Scientist: The target is the bacterial hydrogenase assembly protein HypC: MCLAIPMKIKIIRGEFAQVEAGRLKRQINIQLLSSLKKGDYVIVHAGFAIKKLDPEQAKETLRMFDEIH

The starting nanobody, numbered sequentially rather than by an antibody scheme, is: QVQLQESGGGLVQAGGSLKLSCTASGLTGSVAASGWFRQIARKKREFVASIHVIDGSTNYLDSVKGRFIISRDDAKNTLYLQMNSLKPEDTAVYYCAALISYYYGGIISASLYWGQGTQVTVSS

Predicted starting complex, target first:
């Protein structure tokens, strides 16, 4: 299982959202998830959000990324 | 050519159950995620449920949580939607969708593919 960096929803525009992880900024497709809002964290695969993380999952995953290079 | 074929739709009484199936064929990539959407007459198609293939995590439209269960049989490349406690407002054409990823030249790309739809009609 690959460790994927969580990306934070900043703006939602229809079927797309702008997301950030540190200084990385992207537009992604969010059609496969429901009830996303600004501030939610998602796992992204090839430009698509495929999993919404709860806040505790997001914090733990981000802590793990801070511990590796 | 990738094809998604839904089946299992039909007419059912309110309170009843149906199980939809969607079989993928012609795959040239890997299924990363799958989902069900529905189109109620004269409305935009809406998300119903999705599943992340690798870890099995799911997401549901709030109005179907606890009544619908999405699942997959990876060996058969088949996606399911068990629909319980059906209500007349669940009447719609149900579409399956698959996010198929491709690895080419060191780059991963993905496309969302759609089936043709299967009618579900819930009578009161």

How does it sit?

Colleague: The structures and all changes in binding are computed, not measured. The nanobody's framework residues F37 and F47 cover the target's Q31 to S34 loop, where CDR2 adds hydrogen bonds. CDR2 also meets the target's strand residues I50 and K51, CDR1 touches its H45 and I50, and CDR3 lies against its L32, H45 and F48.

Scientist: The first candidate has the nanobody mutations A32P, S109A and L112H. In CDR1, A32 touches target H45; in CDR3, S109 grazes target A46 and L112 rests on target L32 and F48.

Colleague: It is predicted to bind more weakly, with no reliable pose. Polar histidine may suit that hydrophobic pair poorly, though any of the three mutations could be responsible.

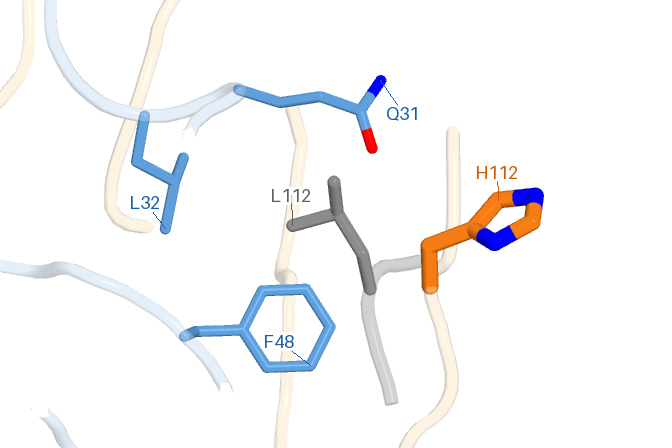
L112H overlaid on the earlier pose near target Q31, L32 and F48, with the old side chain gray, the new one orange and target residues blue. Only one of the repeated predictions is pictured each time, with dashes for its possible hydrogen bonds; the text counts only contacts that most of the models share.

Scientist: What about S57A, A110I and L112P? S57 in CDR2 contacts target K51, A110 in CDR3 brushes target A46 and F48, and L112 covers target L32 and F48.

Colleague: That scores far below the start, and its placement is uncertain. Proline may distort CDR3, or isoleucine may crowd it.

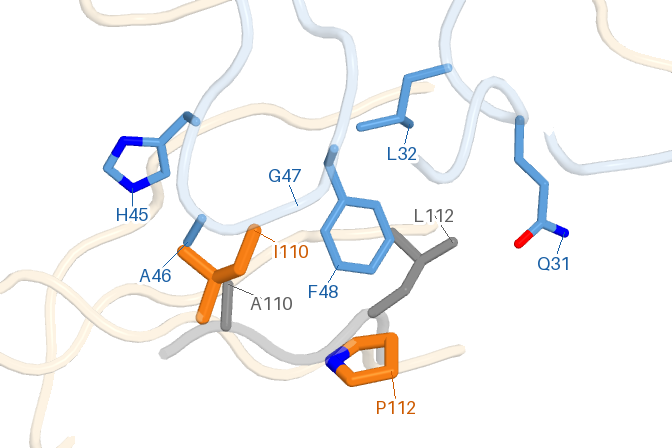
L112P and A110I overlaid on the earlier pose, beside target L32, A46 and F48.

Scientist: And S109K with L112V, changing the residue skimming target A46 and that same leucine?

Colleague: The predicted effect is strongly negative, again without a dependable pose. Valine is hydrophobic but perhaps too short, and lysine's share is unknown.

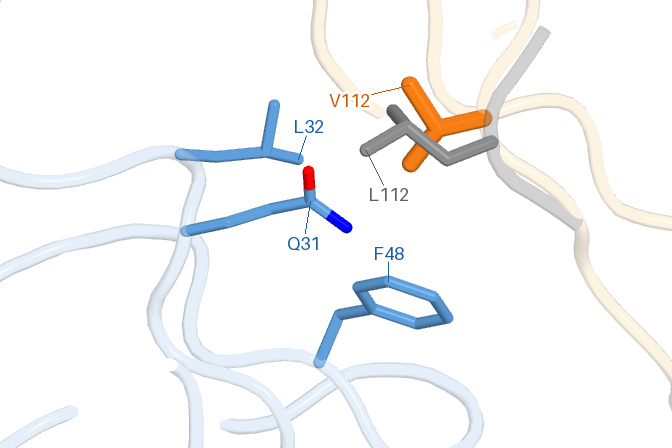
L112V beside target Q31, L32 and F48.

Scientist: Next come H52Y and I108T. H52 in CDR2 lies on target I50, while I108 in CDR3 hardly reaches target H45 and A46.

Colleague: This candidate scores above the start and becomes the incumbent, carrying both mutations forward. Y52 meets target I50 and K51, T108 stays marginal, and the nanobody's A33 loses its packing on I50. The larger ring may cover the strand better, though neither mutation is isolated.

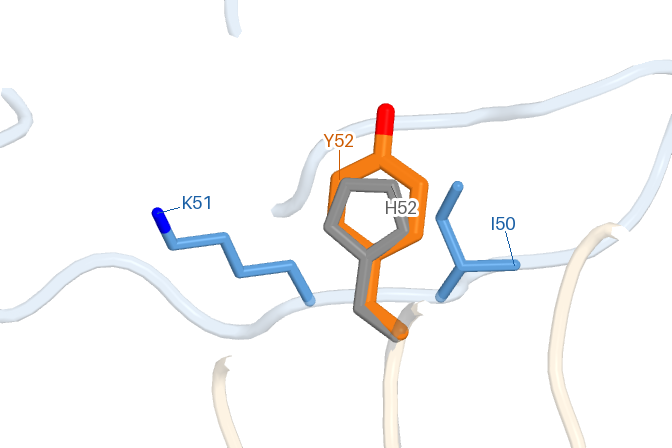
H52Y beside target I50 and K51.

Scientist: What does L112T do alone? In the incumbent, the leucine contacts target Q31, L32 and F48.

Colleague: Predicted binding is much weaker, and no pose is trustworthy. Here one mutation suffices, probably because a short, polar side chain cannot replace leucine against target L32 and F48.

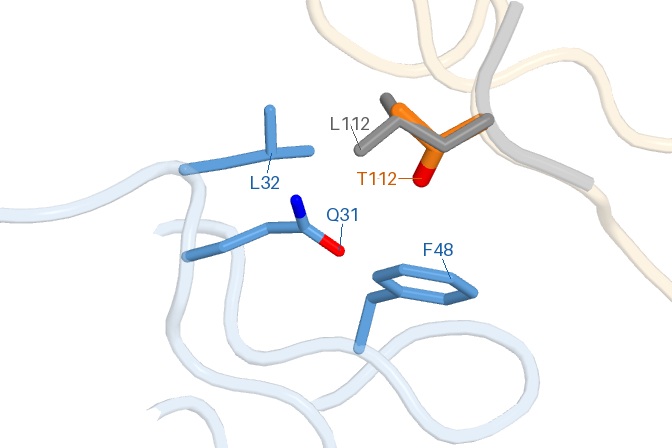
L112T beside target Q31, L32 and F48.

Scientist: Consider L99F, A110W and L112I, all in CDR3. L99 rests on target L32 and F48, A110 now sits against F48, and L112 touches both plus Q31.

Colleague: They score far below the incumbent, leaving the arrangement unresolved. All three replacements are hydrophobic, so shape seems to matter too: two new rings and a shifted branch may not fit around target F48.

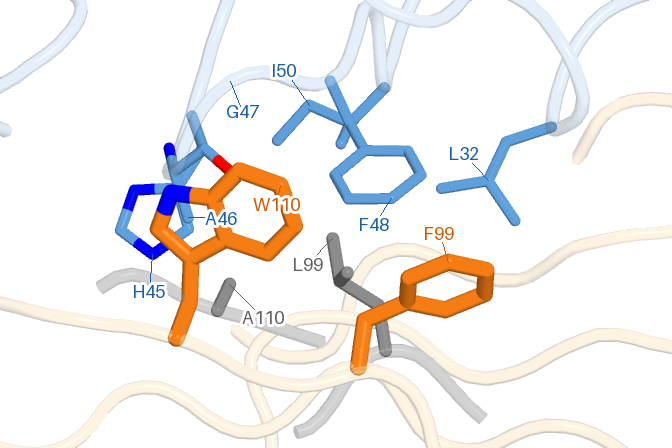
L99F and A110W near target L32, H45 and F48.

Scientist: How about S101D with A110L? S101 in CDR3 touches and hydrogen-bonds to target H45, and A110 adjoins target F48.

Colleague: The pair is predicted to bind much more weakly, with no convincing pose. Aspartate could be costly to bury, or leucine too large for alanine's space.

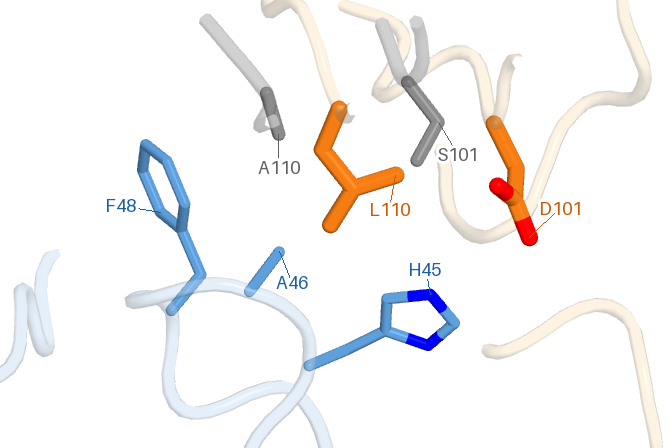
A110L and S101D near target H45, A46 and F48.

Scientist: Then A32V, at the CDR1 alanine against target H45?

Colleague: The predicted effect is positive, so V32 joins the incumbent. It still contacts target H45, and the nanobody's D55 gains packing on target K51. Two extra methyl groups plausibly fill space beside the histidine ring.

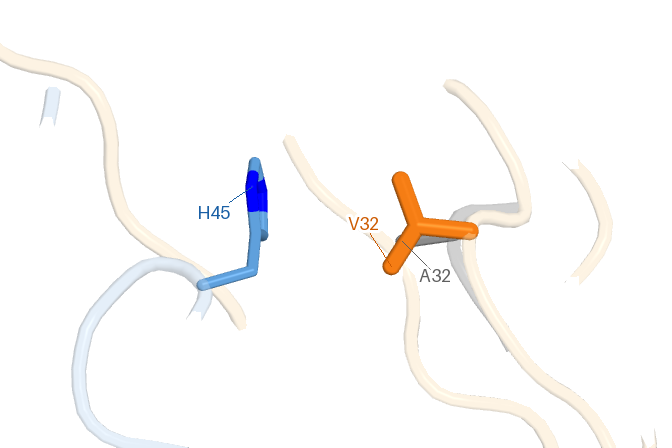
A32V beside target H45.

Scientist: And S109T, where serine only skims target A46?

Colleague: Predicted binding is essentially unchanged, so S109 stays. Threonine makes the same glancing contact, and its added methyl apparently finds little to engage.

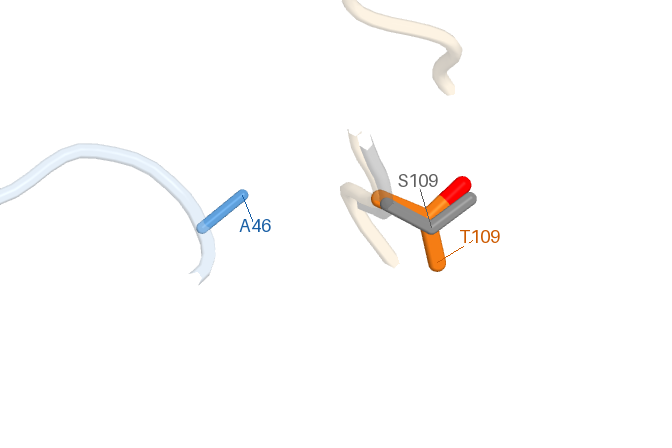
S109T beside target A46.

Scientist: Now N59Y and L99K. N59 in CDR2 touches target L33 and hydrogen-bonds to target S34, including its backbone. L99 covers target L32 and F48.

Colleague: This scores far below the incumbent and has no credible pose. Burying lysine's charge against hydrophobic residues is a likely cost, although tyrosine may contribute.

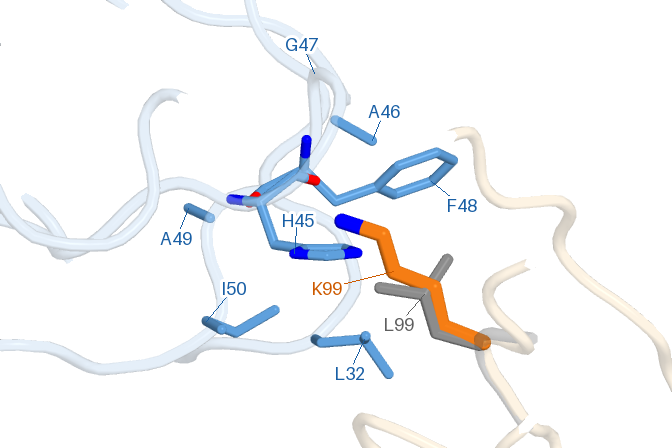
L99K overlaid on the earlier pose, near target L32, F48 and I50.

Scientist: Suppose A33S accompanies S109K and L112V. A33 in CDR1 brushes target L32 and I50, S109 brushes target A46, and L112 contacts target Q31, L32 and F48.

Colleague: The predicted effect is strongly negative. S33 packs against target I50 and K109 remains peripheral. V112 keeps target L32 and F48 but loses Q31, and the nanobody's N59 slips off target L33. Valine's shorter reach is a plausible cause, though not isolated.

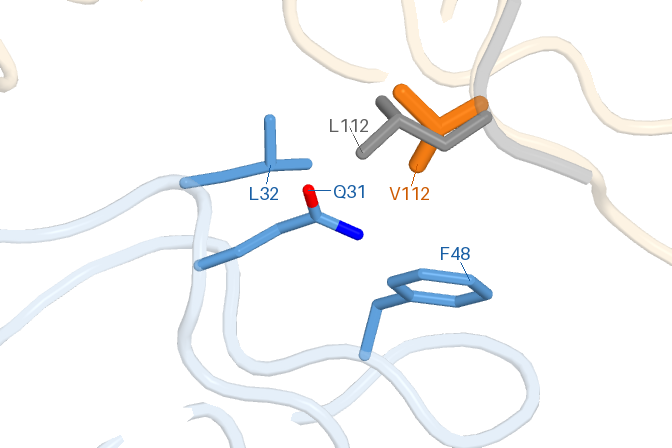
L112V near target Q31, L32 and F48.

Scientist: What about S30T, at a CDR1 serine with no consistent target contact?

Colleague: It scores level with the incumbent and is not kept. Threonine finds no lasting contact either, which probably explains the indifference.

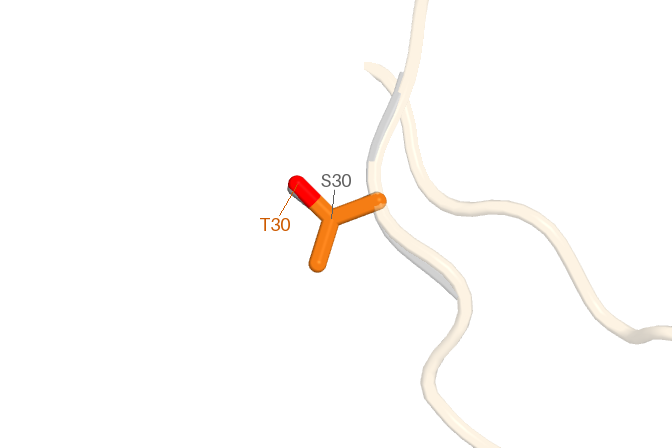
S30T, with no target residue near enough to draw.

Scientist: Take N59D with A110L. N59 touches target L33 and hydrogen-bonds to S34, while A110 meets target F48.

Colleague: Much weaker binding is predicted, and the pose is in doubt. Aspartate removes a hydrogen-bond donor and adds charge. However, every candidate enlarging A110 has fared badly, so crowding is also possible.

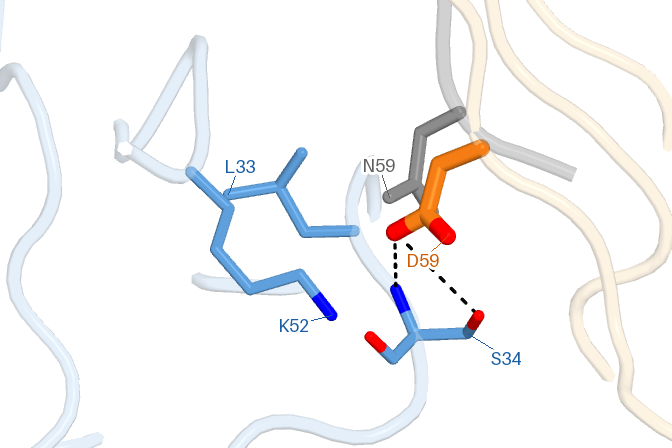
N59D near target L33, S34 and K52.

Scientist: Another candidate combines Y52V, I54L and S57W in CDR2. Y52 lies on target I50 and K51, I54 has no regular partner, and S57 touches K51.

Colleague: It is predicted to bind more tightly, and all three pass into the incumbent. V52 keeps target I50, L54 grazes target M1, and W57 spreads across target L33, K51 and K52. The nanobody's D55 and N59 lose their packing on K51 and L33, respectively. Tryptophan's broad ring suits leucine and the lysines' hydrocarbon stems, and valine may make room for it, but the credit cannot be divided.

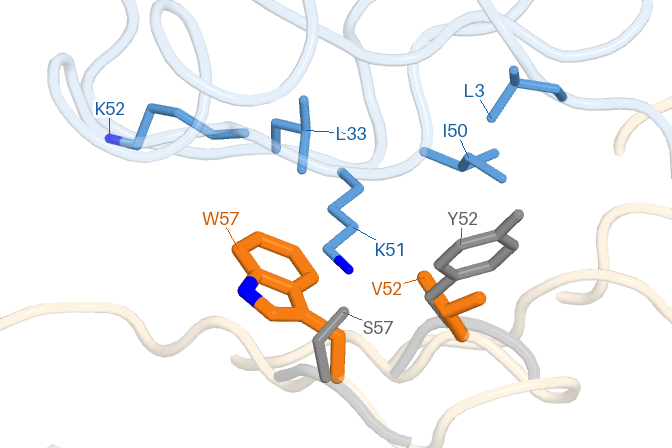
S57W and Y52V near target L33, I50, K51 and K52.

Scientist: What of S50W, W57Q and L99W? S50 in CDR2 hydrogen-bonds to the backbone of target L32, W57 spans target L33, K51 and K52, and L99 meets target L32 and F48.

Colleague: They score far below the incumbent, without a reliable placement. The new tryptophans may overfill the interface, while glutamine gives up a broad ring.

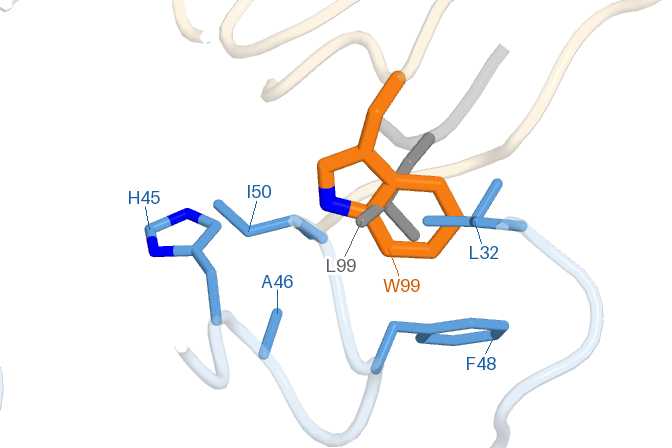
L99W near target L32, H45 and F48.

Scientist: And N59L alone? The asparagine's remaining contact is a hydrogen bond to target S34.

Colleague: The predicted effect is neutral, so N59 stays. Leucine gives up that bond and rests on target L33, apparently an even trade.

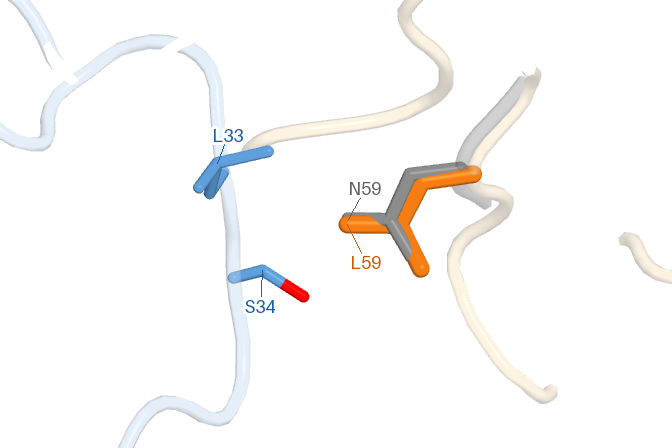
N59L beside target L33 and S34.

Scientist: How do T108Q and L112P fare? T108 skims target H45 and A46, and L112 covers target Q31, L32 and F48.

Colleague: That candidate is predicted to bind far more weakly. Q108 packs against target H45, but P112 retains only F48. The nanobody also loses F37's contact with target Q31 and the hydrogen bonds from S50 and N59. Proline may unseat the nanobody from the target's Q31 to S34 loop.

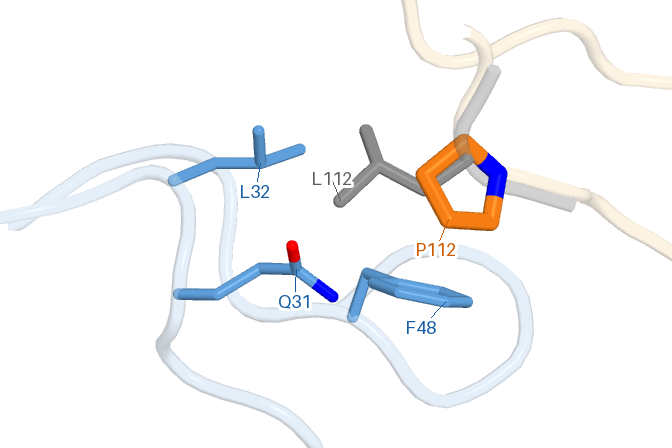
L112P near target Q31, L32 and F48.

Scientist: And N59R, replacing that hydrogen-bond partner of target S34?

Colleague: It scores below the incumbent. Arginine touches target L33 and bonds to the backbone of S34, but brings positive charge close to target K52. Repulsion probably outweighs those contacts, since uncharged leucine is tolerated.

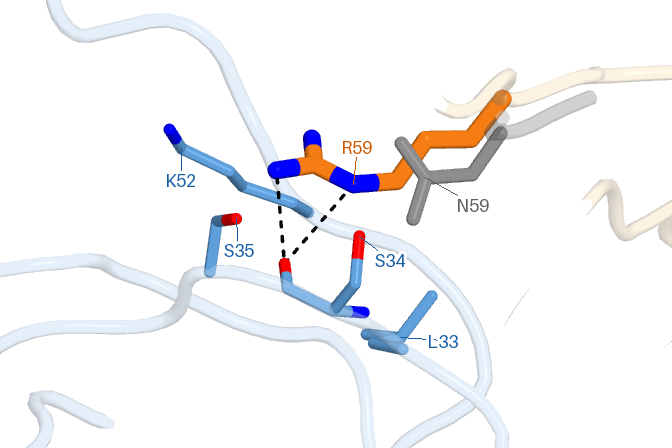
N59R near target L33, S34 and K52.

Scientist: Which design comes out best overall?

Colleague: The incumbent with A32V, H52V, I54L, S57W and I108T relative to the start. It is predicted to bind much more tightly than the start, with a confidently modelled interface. Its sequence is: QVQLQESGGGLVQAGGSLKLSCTASGLTGSVVASGWFRQIARKKREFVASIVVLDGWTNYLDSVKGRFIISRDDAKNTLYLQMNSLKPEDTAVYYCAALISYYYGGITSASLYWGQGTQVTVSS

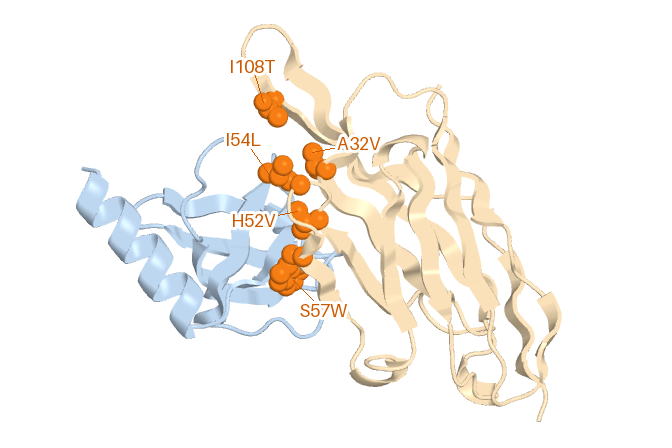
The final complex, with the target pale blue, the nanobody pale orange and side chains differing from the start as orange spheres.

Scientist: So what does this target want from a binder?

Colleague: The predictions favor closely fitted hydrophobic cover for target L32 and F48, supplied by the nanobody's L99, L112 and small A110, with F37 and F47 along the target's Q31 to S34 loop. The case for L112 is firmest, since L99 and A110 change only alongside other mutations.

Around that core, they favor V32 against target H45, V52 on target I50, and a broad aromatic at nanobody position 57 across target L33, K51 and K52. The best design also retains hydrogen bonds from its S50 to target L32's backbone and its S101 to target H45, plus D55's salt bridge to target K51. Nanobody position 59 accepts asparagine or leucine, while threonine at 30 or 109 changes little.

They argue against shortening L112 or making it polar, against extra bulk or charge around target F48, and against positive charge at nanobody position 59, near target K52.